# Mutations at a nanobody interface with a Paenibacillus WYL domain

An arginine in a loop marks one end of the binding site on a WYL domain-containing protein from Paenibacillus, beside strands rich in leucine, isoleucine and methionine. The binder is a 125-residue nanobody. All structures and binding changes described here are computed, and none is measured in the laboratory.

Target sequence: MLNFSSYIGRVVMIIYMDRTGRLSQRHIEVRSVTDTTVSAFCLAQRAPRVFLRDGILSALPAKQASVSGAVNSKKD

Starting nanobody: QVQLVESGGGSVQAGGSLRLSCAASGQTSGINPMGWFRQAPGKEREGVAALRIRSGSTYYADSVKGRFTVSLDNAKNTVYLQMNSLKPEDTALYYCAAIVYVYDPSGTLGLKIYWGQGTQVTVSA

Folding the sequences together gives this model.
Amino acid sequence: MLNFSSYIGRVVMIIYMDRTGRLSQRHIEVRSVTDTTVSAFCLAQRAPRVFLRDGILSALPAKQASVSGAVNSKKD
Amino acid sequence: QVQLVESGGGSVQAGGSLRLSCAASGQTSGINPMGWFRQAPGKEREGVAALRIRSGSTYYADSVKGRFTVSLDNAKNTVYLQMNSLKPEDTALYYCAAIVYVYDPSGTLGLKIYWGQGTQVTVSA
Repeated sequence: MLNFSSYIGRVVMIIYMDRTGRLSQRHIEVRSVTDTTVSAFCLAQRAPRVFLRDGILSALPAKQASVSGAVNSKKD
Repeated sequence: QVQLVESGGGSVQAGGSLRLSCAASGQTSGINPMGWFRQAPGKEREGVAALRIRSGSTYYADSVKGRFTVSLDNAKNTVYLQMNSLKPEDTALYYCAAIVYVYDPSGTLGLKIYWGQGTQVTVSA
């Protein structure tokens, strides 16, 4: 799993499952990290939010081309 | 490209158990994590359980915690869902999912989600 403490002030993309089972893909700007949470600014919602670390299924640093559309350009 | 094939669904009375299997094939080297989702009639698809392949760590929705267990075969391409103490509310079409890290031709890293066809689980009172 990505080390969120190394990304404070940076944007990461996460796949998030909440405790009710709802899945979302989000770009978040990391603000602070605890043992159980990531506090961040959610870019799509334009609002702060706290994410449970256990619910972050996957994450990668956001780059300009981290948009999954570029990955799909070749019929994969 | 990844293919996912679920099996093990069926009908059982409340209190019973079922074990679902999901076999992954194709370009499986980038899969992390694999997981289970379900969709009951008239409801949105919801996450049930996930397993991070490399660490072995697991995550469960509150509704199934303590009753369901996700696990990985030693072959590493098959994930299981052991469902115990089944309730009528668990009745749904159960889907396997895999999240894959994928590079495009320019070398940029992204994510893609693959879904299986689903296997029906029916729990009668």

Numbering is sequential along each chain rather than by an antibody scheme. Initially, the nanobody's CDR3 covers target M13, I15 and S58 to L60, while CDR2 meets target M17, D18 and D54 to I56. Framework D62 forms a salt bridge with the loop arginine, target R19. Each variant mutates the running best, at first the starting nanobody, and is compared with it.

## R52I

R52, in CDR2, hydrogen-bonds to the backbone of target D54 and I56. With isoleucine here, predicted affinity decreases. I52 only grazes target M1 and I56, and its inability to donate side-chain hydrogen bonds probably contributes to the loss.

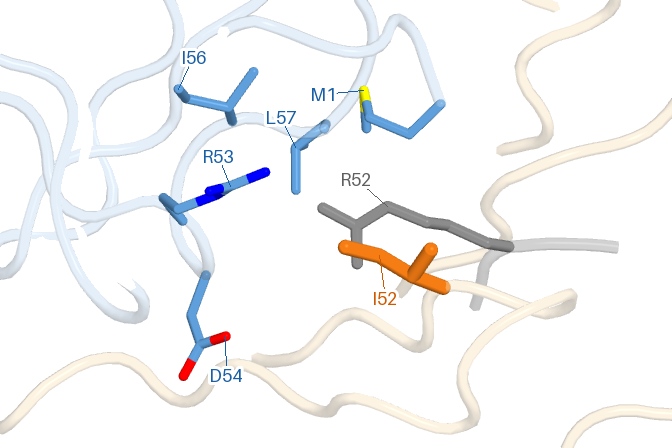
R52I near target D54 and I56, with the old side chain in gray, the new one in orange and target residues in blue. The close-ups each come from a single predicted structure, whose polar contacts are dashed; the text goes by what most predictions agree on, which may be fewer bonds.

## L111N

CDR3 residue L111 rests against target M13, I15, S58 and L60. The asparagine variant ranks higher and becomes the running best. N111 keeps the contact with target L60 and hydrogen-bonds to target S58, while binder I99 reaches target L57. These gains may offset the reduced hydrophobic contact.

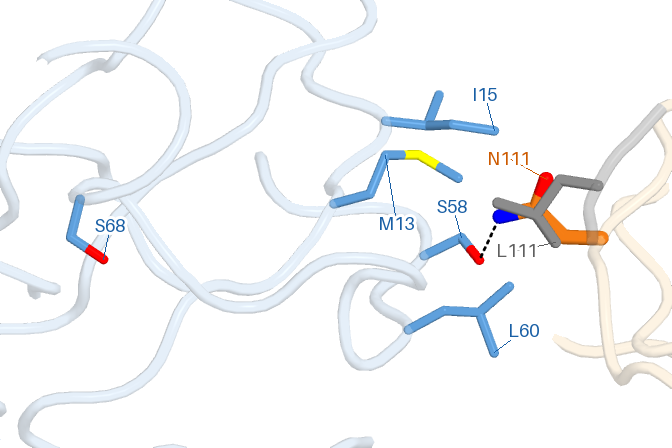
L111N with target M13, I15, S58 and L60.

## I99T

I99, also in CDR3, now lies against target I15, L57 and S58. Threonine makes a far poorer predicted binder, with no reliable docking arrangement. The smaller, more polar side chain may cover this patch inadequately, at least in this sequence background.

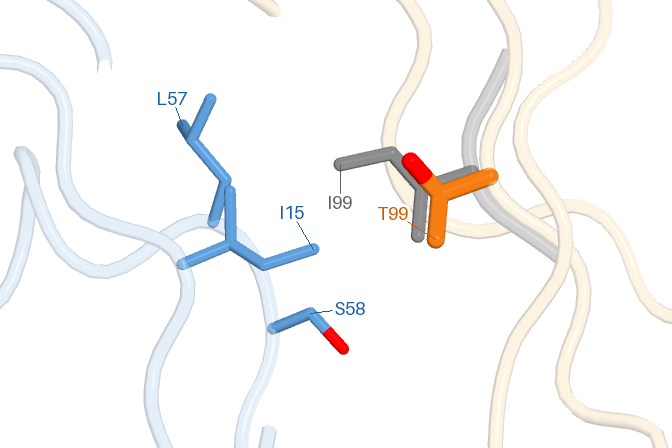
I99T laid onto the earlier design's pose, with target I15, L57 and S58.

## R52K

In the running best, R52 touches target D54 and hydrogen-bonds to the backbone of target R53, D54 and I56. The lysine variant is predicted to bind better and is carried forward. K52 retains all these interactions, while binder Y59 exchanges a hydrogen bond to target D18 for packing. The contacts do not clearly explain the gain.

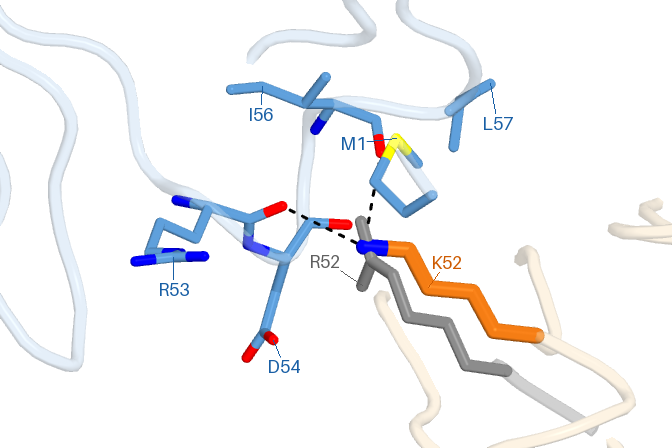
R52K beside target R53, D54 and I56.

## Y59K/Y101F/T108Q

Y59, in CDR2, hydrogen-bonds to the backbone of target M17 and R19 and contacts target M17, D18, D54 and G55. In CDR3, Y101 bonds to the target A59 backbone and touches target L60, while T108 meets target K63. Predicted affinity decreases sharply, and the complex cannot be modelled with confidence. Losing both tyrosine hydroxyls could matter, but no single mutation can be blamed.

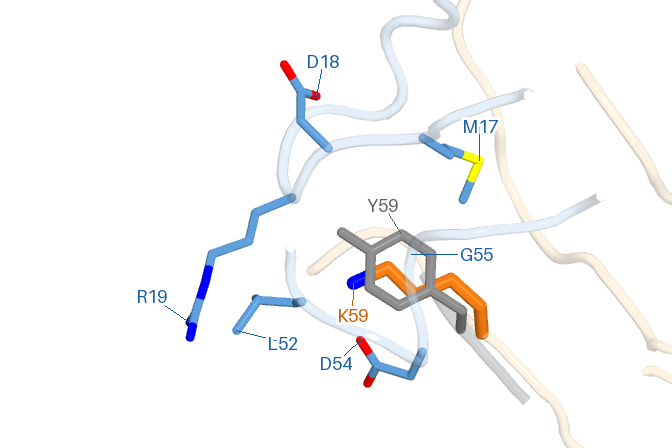
Y59K with target M17, D18, R19, D54 and G55.

## Y59W

Here Y59 alone changes, at its position between the target's M17 to R19 stretch and D54 and G55. The tryptophan variant ranks lower. W59 lies against target M17 and G21 without the backbone hydrogen bonds, and binder D62 and Y101 lose theirs to target R19 and A59. The larger ring probably disturbs the surrounding fit.

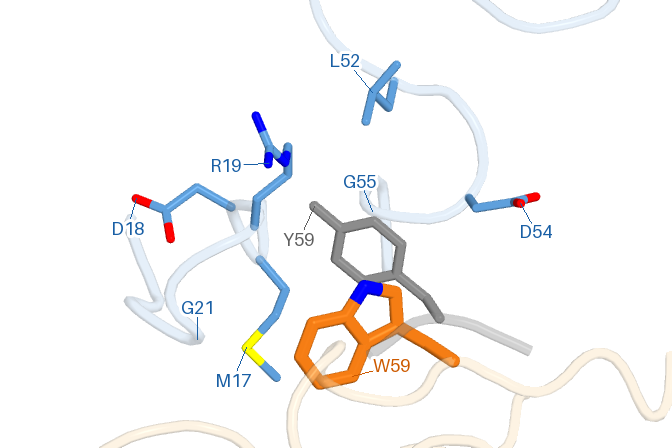
Y59W among target M17, R19, G21, D54 and G55.

## P33A/Y59Q

P33, in CDR1, contacts target L57, and Y59 still bonds to the backbone of target M17 and R19. This pair yields a better predicted binder, the new running best. Q59 preserves the bond to target M17 and the contacts with D54 and G55, suggesting that a neutral amide can replace the ring. A33 only brushes target L57, but binder A50 and K52 now pack there. Either mutation could account for the gain.

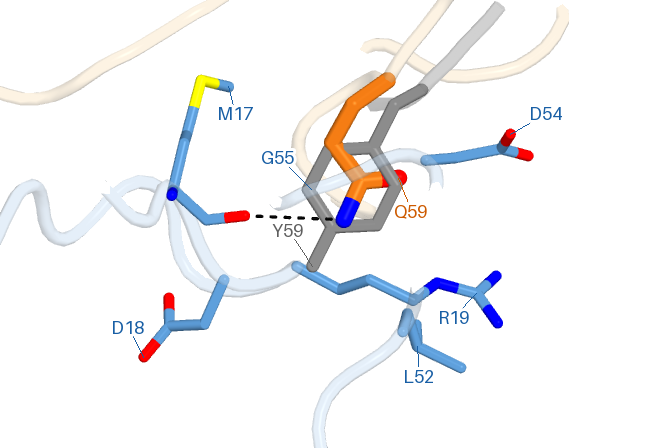
Y59Q with target M17, R19, D54 and G55.

## R54H/N111L

R54, in CDR2, has no consistent target contact, whereas N111 touches target M13 and I15 and hydrogen-bonds to S58. Predicted affinity is essentially unchanged, so the running best stands. The binder shifts position, H54 still lacks a steady partner, and L111 meets target M13, S58 and L60. Asparagine's earlier advantage may therefore depend on its context.

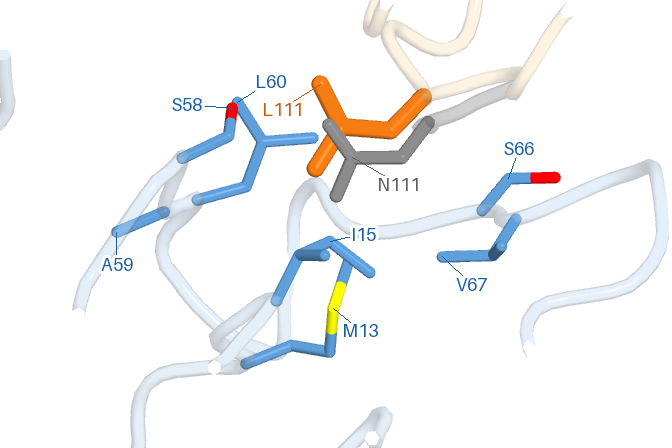
N111L with target M13, I15, S58 and L60, the old binder laid onto the new pose.

## S57K/Q59D

CDR2 residue S57 grazes target D54, while Q59 bonds to the target M17 backbone and contacts D54 and G55. The variant is predicted to bind much worse. K57 remains peripheral. D59 forms a salt bridge with target R19, but loses the backbone bond and puts negative charge near target D54. That trade is a plausible cause, although the mutations are not separated.

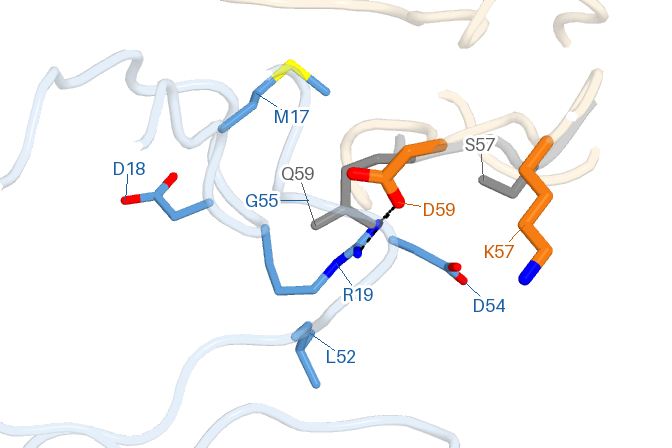
Q59D and S57K near target M17, R19 and D54.

## N32S/G110I/N111M

N32, in CDR1, lightly touches target L57 and S58, and G110, in CDR3, skims target L60. N111 contacts target M13, I15 and S58. Predicted affinity increases, and all three mutations are kept.

M111 spreads across target M13 to I15 and S58 to L60, while I110 stays marginal. Binder S32 and Y101 gain hydrogen bonds to target S58, and binder I113 meets target I15. Flexible methionine appears well suited to this largely nonpolar surface, though its own contribution is not isolated.

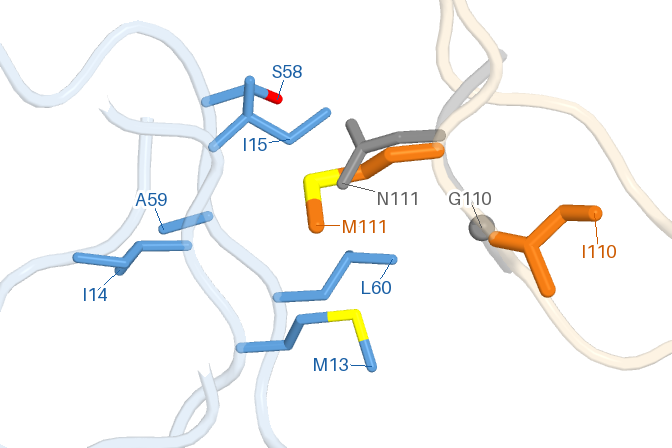
N111M and G110I with target M13 to I15 and S58 to L60.

## A50Y

A50, in CDR2, sits against target L57. With tyrosine, the design ranks far lower. Y50 touches both target M17 and L57, but binder A33 loses its contact with L57. The added bulk likely crowds a close-fitting part of the interface.

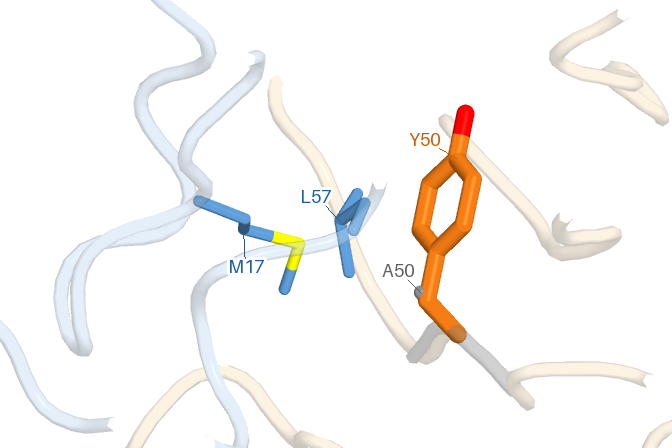
A50Y beside target M17 and L57.

## A33L/A50K

Both alanines contact target L57. Replacing them gives a much poorer predicted binder, for which no dependable pose emerges. Crowding is again a reasonable inference, possibly compounded by a charge beside the target's leucine, but the two effects cannot be distinguished.

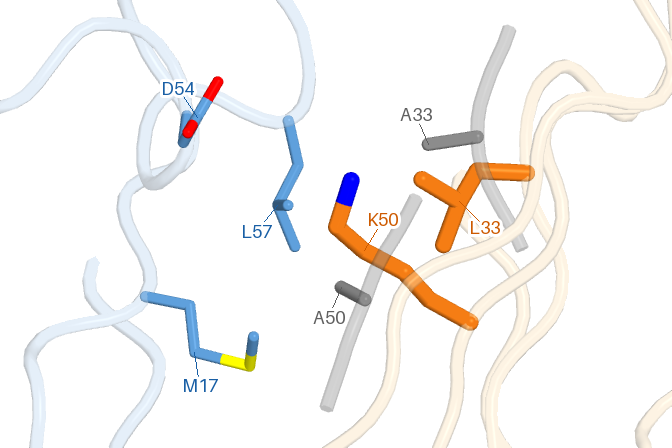
A50K and A33L with target M17, D54 and L57.

## R54G/T108E/L109F

R54 and T108 make only glancing contact with target M1 and K63, respectively, and CDR3 residue L109 rests on target L60. The variant ranks about level with the running best and is not adopted. G54 has no stable contact, E108 packs against target K63, and F109 stays on target L60. These positions seem tolerant, unless opposing effects cancel.

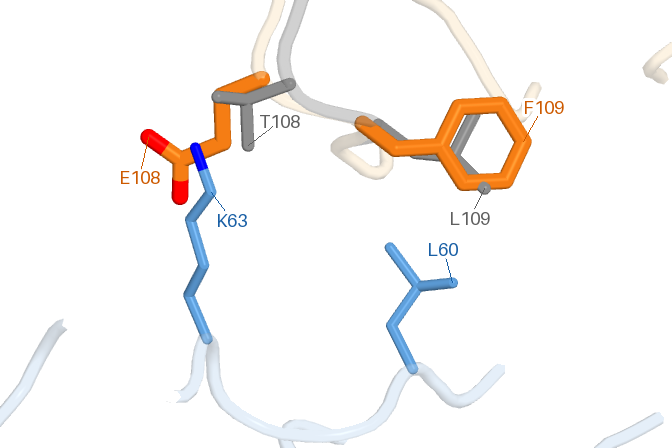
L109F and T108E with target L60 and K63.

## Y101P

Y101 hydrogen-bonds to target S58 and the A59 backbone and lies against L60. The proline variant is predicted to bind worse. P101 keeps only the target L60 contact, while binder M111 and I113 lose touch with target A59 and I15, respectively. Proline donates no hydrogen bonds and may also reshape CDR3.

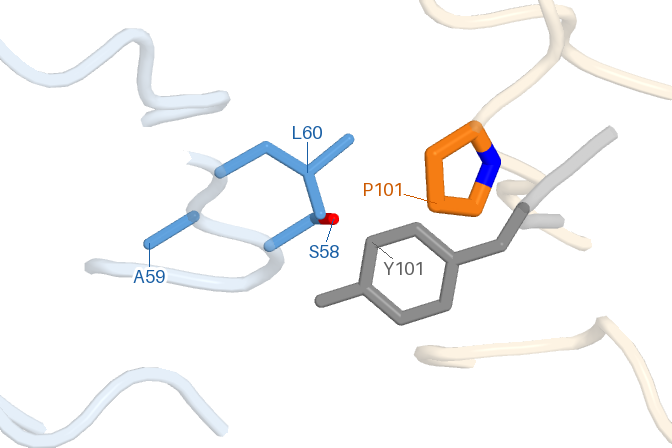
Y101P with target S58, A59 and L60.

## K52I/T58R/I99T

K52 bonds to the backbone of target R53 and I56 and touches L57. T58, in CDR2, grazes target D54, and I99 contacts target I15 and L57. Predicted affinity hardly moves, and the running best is retained.

I52 packs against target D54, while R58 remains peripheral. T99 keeps its packing and bonds to the target L57 backbone, as does binder S32, although binder S32 and Y101 lose their bonds to target S58. Isoleucine at 52 and threonine at 99 each ranked lower earlier, so the new bonds or the changed background may compensate.

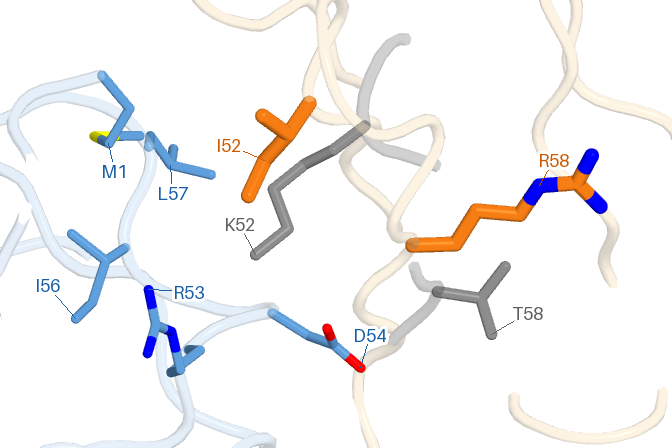
K52I and T58R near target R53, D54, I56 and L57.

## L109F

L109, which contacts target L60, is now mutated alone. The variant is a comparable predicted binder and is not carried forward. F109 makes the same contact, suggesting that either hydrophobic side chain suffices.

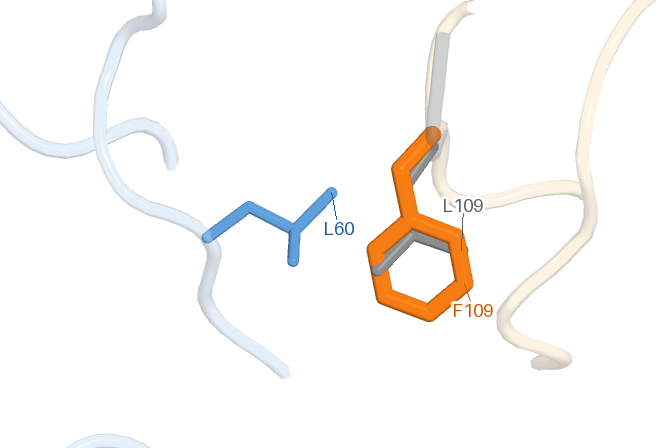
L109F beside target L60.

## The final design and the target's preferences

The best design carries N32S/P33A/R52K/Y59Q/G110I/N111M. It ranks far higher than the starting nanobody, and its interface is modelled with confidence.

Final nanobody: QVQLVESGGGSVQAGGSLRLSCAASGQTSGISAMGWFRQAPGKEREGVAALKIRSGSTQYADSVKGRFTVSLDNAKNTVYLQMNSLKPEDTALYYCAAIVYVYDPSGTLIMKIYWGQGTQVTVSA

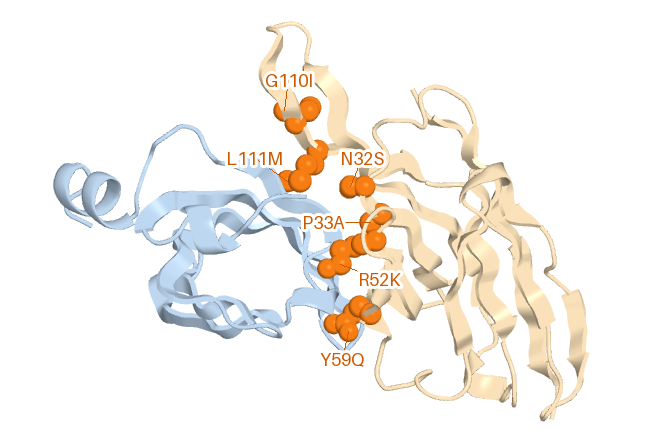
The final complex, with the target in pale blue, the binder in pale orange and side chains that differ from the start as orange spheres.

The predictions favor nonpolar coverage of target M13, I15, L57 and L60, supplied by binder I99, M111, I113 and leucine or phenylalanine at 109. Small residues at binder 33 and 50 appear to leave room for target L57. Hydrogen bonds border this surface: binder S32 and Y101 engage target S58, K52 reaches the backbone of target R53 and I56, and neutral Q59 reaches that of target M17. Framework G47 and D62 retain their backbone bonds to target G21 and R19, and F37 stays against target L23.

The predictions disfavor bulk at binder 50, tryptophan at 59 and proline at 101. Charge at 59 is also suspect, although it appears only alongside other mutations. Isoleucine at 52 and threonine at 99 are best avoided as lone changes, since they are tolerated only in a combined variant on a later background.